Engineer: This site mixes exposed strand backbone, hydrophobic side chains and charges of both signs, so a binder must cover greasy surface without stranding polar groups. The target is a PH domain-containing protein from Neognathae, and the binder is a nanobody.

Target: MEKKTILEELLLKKSQQKKKISPINYKKRLFVLTKANLSYYEYDKGKKGSKRGSIEIEKIRCVETVNLEESTPPARQYPFQIVYKGGLLYVYATSEESRERWLAALHKGNTIPLCTKIFK

Starting nanobody: DVQLVESGGGLVQPGGSLRLSCAASGFTFSEYNTGWFRQAPGKEREFIGAIGGKEYVRFYAVSEWGRFTISRDNSKNTLYLQMNSLRPEDTAVYYCAATLSDRLYRPGAYDYWGQGTLVTVSS

A model of the two together, with the target as the first chain:
């Protein structure tokens, strides 16, 4: 049960900037949520590729929606973020329903708090 | 003419397994999101899980995490539900459904429905 996929979906992920002047890149990744891990994979030509990252659910501190920046294109209309020990994932869902699905799975299903509750 | 036809239902003992199939015709199956629902006597129709058509998504109701697996084969226009470790409370009519909407857990968002297949879990 802890290894069984709860939710998997192809989402857009904001890449980490390697240099201060590097352009911000957005990559499609197959996100796979289980009771134990949130993992994301390369996805190309209909096939799941190599794992690009994995975060233990226990190390996720909080999750929340984030505000849109001005002139945000349609492909990036539904951002949310996952704050964990060691970093942050900034992710774009495919729709409002998709974003709600991910937040519910992470928050309700895995007891991860909303970020606004942590910050005083 | 659009059709969704479920099959594979029947009588099974507690702890048993069943594999349901849903054959689709009359629409472009690969473009539709598809889902499984069930309805026990006297209860409202309940979401089980869904699998996307054009967008890659697979999603299960919280209550079904671990026992059920949804899959689909676009080359055969068929949706599947593998049910393991069945319990008497899984007794219901099982429905497949299809939609272009992203509202995967809401029955009202689904455009096409099968007539259902009865699953009875009893000794």
């Amino acid at each position: 049960m802890e290894k069984k996929t709860i939710l998997e979906e192809l989402l857009l992920k904001k890449s980490q900037q390697k240099k201060k002047i590097s352009p911000i890149n957005y990559k499609k990744r197959l996100f796979v949520l289980t009771k134990a891990n949130l993992s994301y994979y390369e996805y190309d030509k209909g096939k799941k590729g190599s794992k690009r990252g994995s975060i233990e659910i226990e190390k996720i501190r909080c999750v929340e929606t984030v505000n849109l920046e001005e002139s945000t294109p349609p492909a990036r209309q539904y951002p949310f973020q996952i704050v964990y020990k060691g970093g942050l994932l900034y992710v774009y869902a495919t729709s409002e329903e998709s974003r709600e699905r991910w937040l519910a799975a992470l928050h309700k299903g895995n007891t991860i708090p909303l970020c606004t509750k942590i910050f005083k | 003419d659009v059709q969704l036809v479920e099959s594979g239902g029947g009588l099974v003992q507690p702890g048993g397994s069943l594999r349901l199939s849903c054959a689709a015709s009359g629409f472009t199956f690969s473009e539709y999101n598809t889902g499984w629902f069930r309805q026990a006597p006297g209860k409202e129709r309940e979401f089980i899980g869904a699998i996307g058509g054009k967008e890659y998504v697979r999603f299960y109701a919280v209550s079904e995490w671990g026992r059920f697996t949804i899959s689909r084969d676009n080359s055969k226009n068929t949706l599947y539900l593998q049910m393991n470790s069945l319990r008497p409370e899984d007794t219901a009519v099982y429905y497949c459904a299809a939609t272009l909407s992203d509202r995967l857990y809401r029955p009202g968002a689904y455009d096409y429905w099968g007539q259902g297949t009865l699953v009875t879990v009893s000794s």

How do they meet?

Analyst: Every structure and change in binding here is computed, not measured. Numbering runs sequentially along each chain, with no antibody scheme. The binder's Tyr56 and Arg58 in CDR2, and framework Tyr60, pair backbones with the target strand at Leu10, Glu8 and Ile6. CDR3 reaches Glu97 on a target helix.

Engineer: What's the likely effect of swapping binder Tyr56 to Val?

Analyst: Likely a gain in binding. Tyrosine hydrogen-bonds to target Glu8 and lies against it, Leu30 and Tyr43. Valine gives up Glu8 and Leu30 but nestles against Leu10 and Tyr43, keeping the backbone bond to Leu10. Its compact, beta-branched shape may suit strand pairing. Val56 joins the baseline.

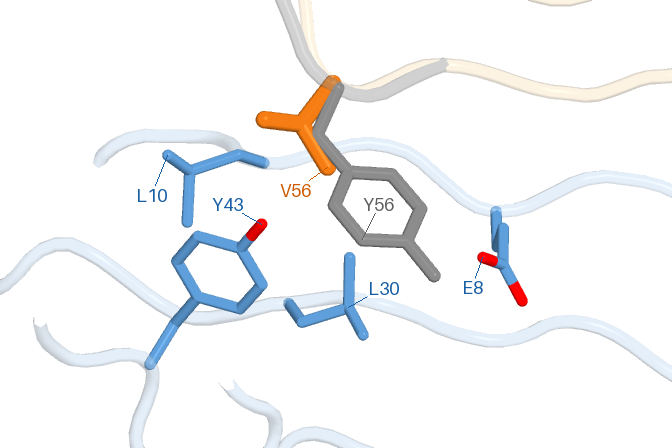
Tyr56 to Val, with the old side chain gray, the new one orange, and target Glu8, Leu10, Leu30 and Tyr43 blue. Throughout, dashed lines are the polar contacts of just the one model drawn; the text goes by what most predictions agree on, which may be fewer bonds.

Engineer: With Val56 to Ile and Val57 to Pro, does the binder still hold on as well?

Analyst: Yes, about as well, by prediction. Ile56 touches target Glu8, Leu30 and Tyr43 but lacks the Leu10 backbone bond. Pro57 rests on target Glu9 as valine does, and binder Val62 gains contact with target Gly109. Gains and losses may cancel, and the baseline stays.

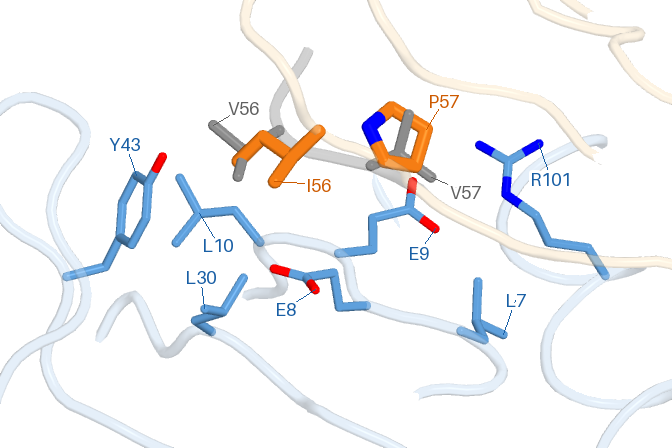
Val56 to Ile and Val57 to Pro, near target Glu8, Glu9, Leu10, Leu30 and Tyr43.

Engineer: Do Arg58 to Lys and, in CDR3, Asp102 to Lys compromise binding relative to the baseline?

Analyst: Yes, severely, in the prediction. Arg58 forms a salt bridge with target Glu8, while Asp102 hydrogen-bonds to target Ser95 and touches Glu97. The variant has no reliable placement, so its contacts are unknown. Either the shorter cation at 58 or the reversed charge at 102 could be responsible.

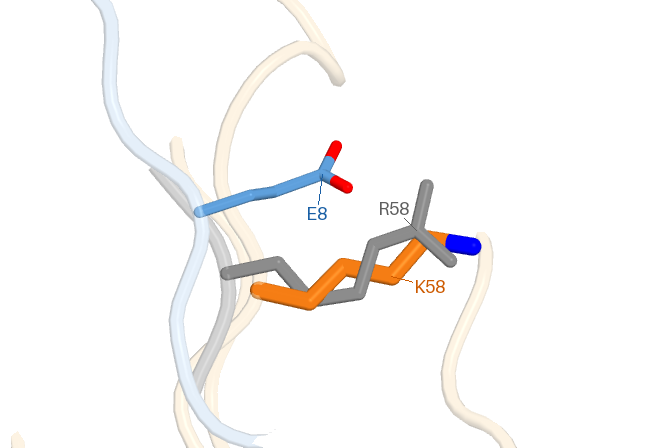
Arg58 to Lys beside target Glu8, overlaid on the baseline pose.

Engineer: What should we expect from Gly52 to Ser with Asp102 to Gly?

Analyst: Likely a large loss in binding. Gly52, in CDR2, has no consistent target contact, and glycine at 102 removes the side chain beside target Ser95 and Glu97. No dependable complex emerges. Both swaps could alter loop shape, and this step cannot separate them.

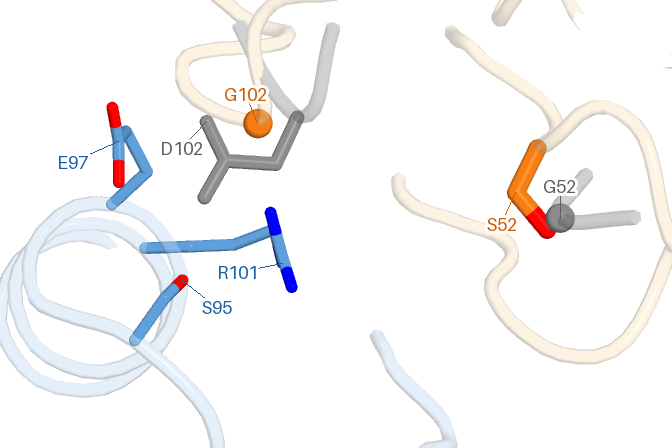
Gly52 to Ser and Asp102 to Gly, with target Ser95, Glu97 and Arg101.

Engineer: Does the Glu55 to Ile variant hold the target as well as before?

Analyst: Yes, and it is predicted to hold even better. In CDR2, Glu55 only grazes target Thr94, and isoleucine only grazes Arg101, so contacts explain little. Removing a negative charge near the target's acidic strand might help. Ile55 is carried forward with Val56.

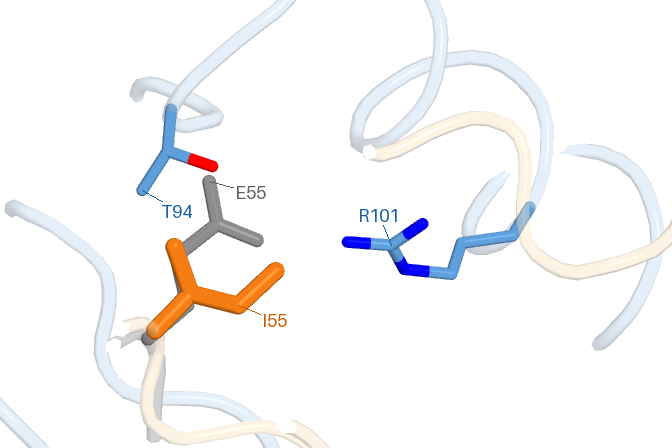
Glu55 to Ile, with target Thr94 and Arg101.

Engineer: Does Val56 to Met compromise binding against that baseline?

Analyst: Yes, predicted binding falls sharply. Valine fits against target Leu10 and Tyr43, whereas the methionine variant finds no convincing pose. A long, flexible side chain may support the backbone pairing less well. Valine stays.

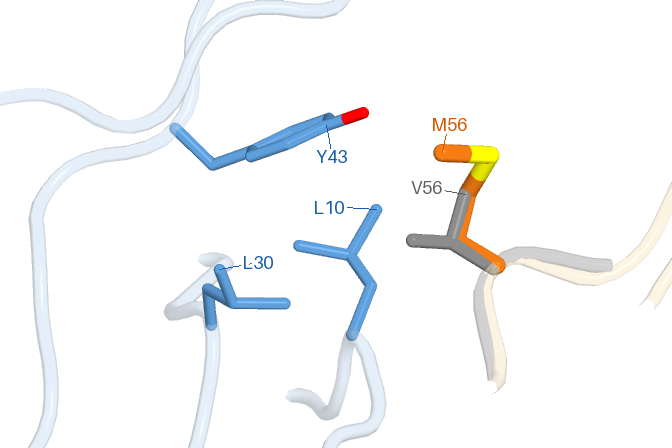
Val56 to Met, with target Leu10, Leu30 and Tyr43.

Engineer: What's the likely effect of Thr28 to Ile in CDR1?

Analyst: Likely no real change. Neither residue makes lasting contact with the target, so the added hydrophobic surface presumably has nothing to cover. The baseline keeps threonine.

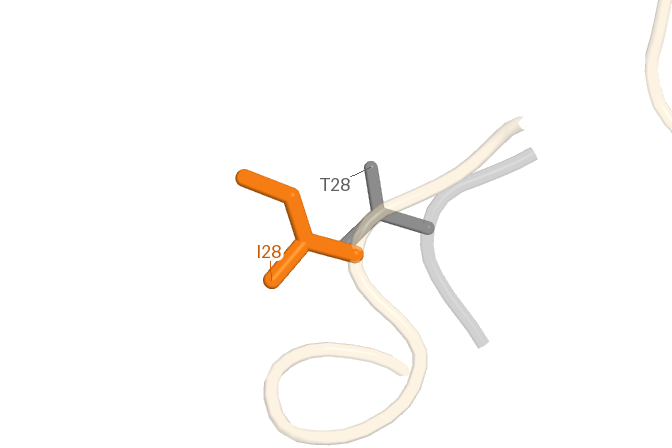
Thr28 to Ile, with no target residue near enough to draw.

Engineer: Does the binder hold on as well with Ile55 to Lys?

Analyst: Yes, about equally in the prediction. Where isoleucine brushes target Arg101, lysine hydrogen-bonds to target Thr94 but brings its positive charge close to that arginine. Repulsion may offset the new bond. Ile55 remains.

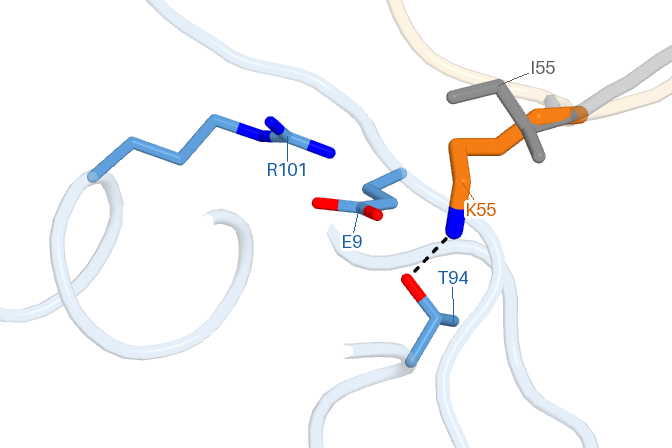
Ile55 to Lys, with target Glu9, Thr94 and Arg101.

Engineer: Is binding compromised by Arg58 to Tyr?

Analyst: Yes, a large loss is expected. Arginine engages target Glu8 through both backbone pairing and a salt bridge. Tyrosine cannot supply the charge, and the variant cannot be placed with confidence. This single swap suggests that arginine's charge, shape or both matter here.

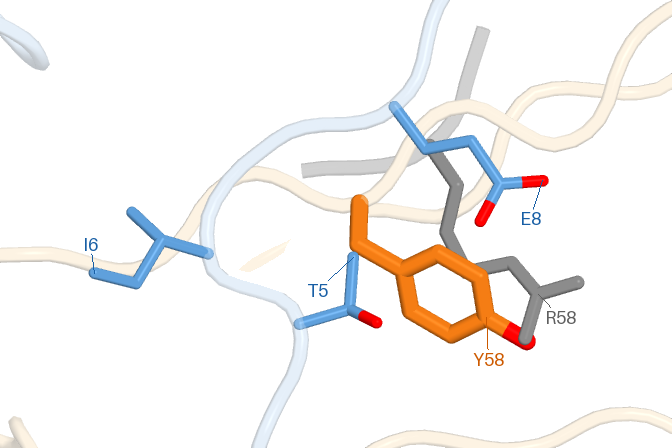
Arg58 to Tyr, with target Thr5, Ile6 and Glu8.

Engineer: What are Val56 to His and Phe59 to Tyr likely to do?

Analyst: Likely weaken binding greatly. In the baseline, Val56 meets target Leu10 and Tyr43, and Phe59, also in CDR2, lies against target Leu7 and Arg101. Both swaps add polar groups that may be costly to bury, but the variant's pose is uncertain and neither can be singled out.

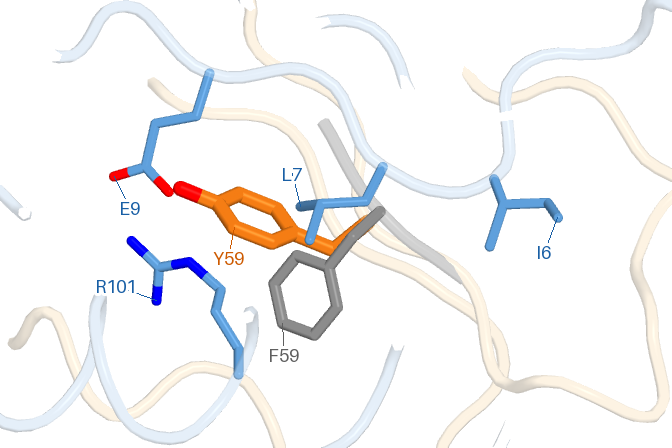
Phe59 to Tyr overlaid on the baseline pose, with target Ile6, Leu7, Glu9 and Arg101.

Engineer: With Val56 to Tyr and Asp102 to Gly, is the hold as good as before?

Analyst: No, the modelled hold is far weaker. Tyrosine regains its hydrogen bond to target Glu8 and its Leu30 contact. Gly102 trades target Ser95 and Glu97 for a backbone hydrogen bond to Arg101. Elsewhere, binder Tyr60 loses its packing against target Ile6, and binder Thr69 its bond to target Lys4. Tyrosine already trails valine in the first step, and losing aspartate may add to the cost.

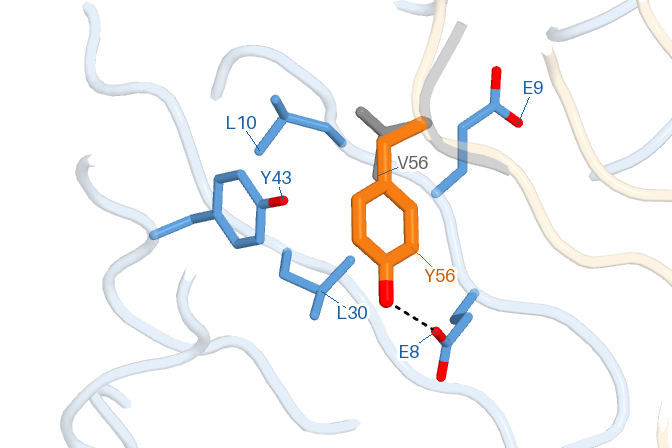
Val56 to Tyr, with target Glu8, Glu9, Leu10, Leu30 and Tyr43.

Engineer: Does Val56 to Tyr compromise binding when paired with Val57 to Ile?

Analyst: Yes, the computed loss is large. Tyrosine again reaches target Glu8 and Leu30, keeping the Leu10 backbone bond but not valine's packing there. Ile57 adds target Leu7 and Arg101 to the Glu9 contact. The broader contacts don't explain the loss, though bulkier neighbours might strain the paired strand.

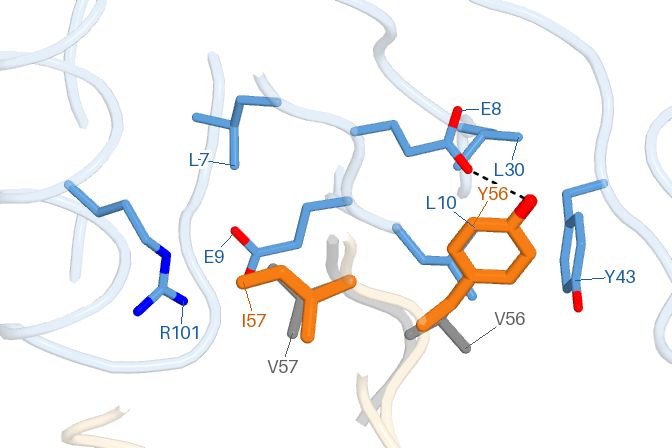
Val56 to Tyr and Val57 to Ile, with target Leu7 through Leu10, Leu30, Tyr43 and Arg101.

Engineer: What's the likely result of Arg103 to Lys and Leu104 to Asn in CDR3?

Analyst: Likely a loss in binding. Lys103 still touches target Glu97 but lacks arginine's salt bridge to it. Leu104 only skims target Arg101, and both new residues make backbone hydrogen bonds to Glu97. Binder Asp102 also ends up close to that like charge, so poorer electrostatics may outweigh the added bonds. Neither swap is kept.

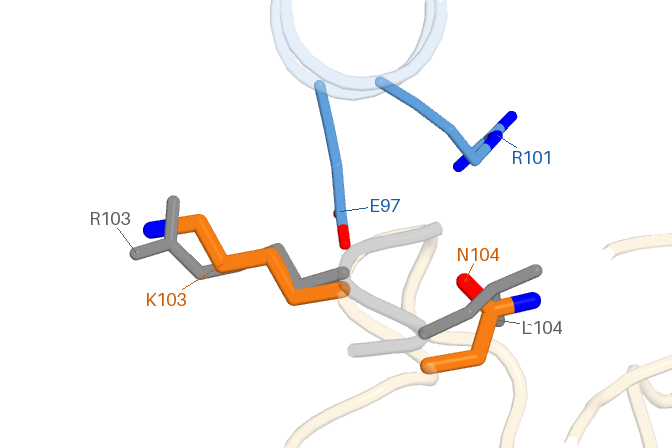
Arg103 to Lys and Leu104 to Asn, with target Glu97 and Arg101.

Engineer: Does a variant with Leu104 to Met and Tyr105 to Asn hold on as well?

Analyst: Yes, and better, according to the prediction. Methionine skims target Arg101 just as leucine does. Asn105 lightly touches target Glu97, where tyrosine has no stable contact, and binder Thr69 loses its hydrogen bond to target Lys4. These contacts don't account for the gain. Both swaps enter the baseline, with neither credited alone.

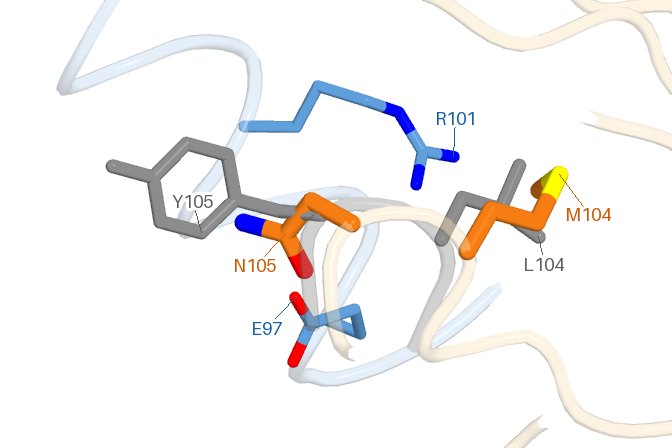
Leu104 to Met and Tyr105 to Asn, with target Glu97 and Arg101.

Engineer: Does Val56 to Leu compromise binding relative to this baseline?

Analyst: Yes, predicted binding is much poorer. Leucine keeps valine's contacts and adds target Leu30, but the binder's framework Trp65 loses touch with target Ala105 and Asn110. The larger side chain may shift the binder enough to loosen packing elsewhere.

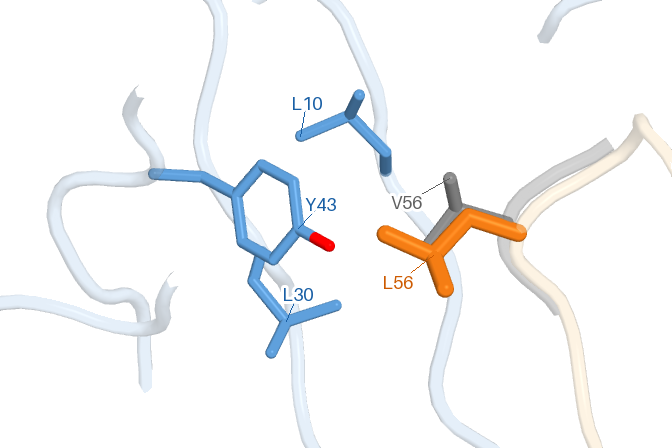
Val56 to Leu, with target Leu10, Leu30 and Tyr43.

Engineer: What's the likely effect of Arg58 to Glu with Arg103 to Gly?

Analyst: Likely a steep loss in binding. Glutamate would face target Glu8 with a like charge instead of a salt bridge, and glycine removes the side chain resting on target Glu97. Either could hurt, but no trustworthy pose is available to show how.

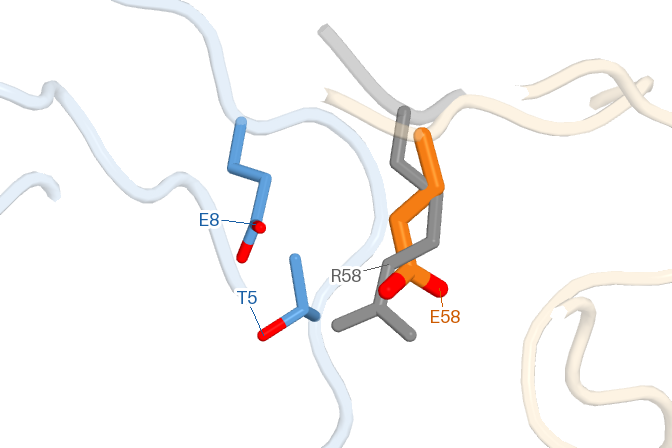
Arg58 to Glu overlaid on the baseline pose, with target Thr5 and Glu8.

Engineer: Which design ranks best overall?

Analyst: The one combining Glu55 to Ile, Tyr56 to Val, Leu104 to Met and Tyr105 to Asn. Its predicted binding is far better than the starting design's, and its interface is modelled with confidence.

Its sequence: DVQLVESGGGLVQPGGSLRLSCAASGFTFSEYNTGWFRQAPGKEREFIGAIGGKIVVRFYAVSEWGRFTISRDNSKNTLYLQMNSLRPEDTAVYYCAATLSDRMNRPGAYDYWGQGTLVTVSS

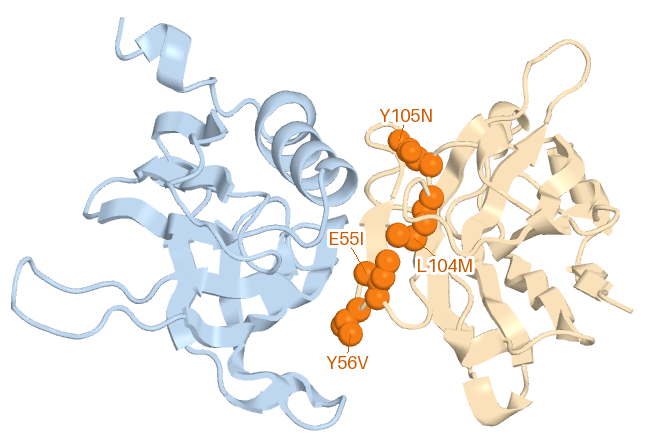
The whole complex, with the target pale blue, the binder pale orange, and side chains differing from the start as orange spheres.

Engineer: So what does this target want from a binder?

Analyst: The predictions favor backbone pairing from binder Val56, Arg58 and Tyr60 to target Leu10, Glu8 and Ile6. Position 56 does best with compact valine, and 58 with arginine bridging to Glu8. Alongside, binder Val57 meets target Glu9, and Phe59 covers target Leu7 and Arg101. In the framework, Trp65 spreads over target Ile6, Lys35, Ala105, Gly109 and Asn110, and Phe68 makes a backbone hydrogen bond to target Lys4, though no step tests either.

At the target's Glu97, the favored CDR3 is polar: Asp102 and Arg103 lie against it, Arg106 forms a salt bridge with it, and Asp102 also bonds to target Ser95. On the binder's fringe, isoleucine or lysine at 55 is preferred to glutamate, and Met104 with Asn105 is favored as a pair.

The predictions argue against tyrosine, methionine or leucine at 56, although isoleucine is tolerated alongside Pro57. They also discourage replacing Arg58, Asp102 or Arg103, with the evidence on the latter two coming only from combined swaps. Above all, they favor a close fit along the strand over extra bulk that merely touches more of the target.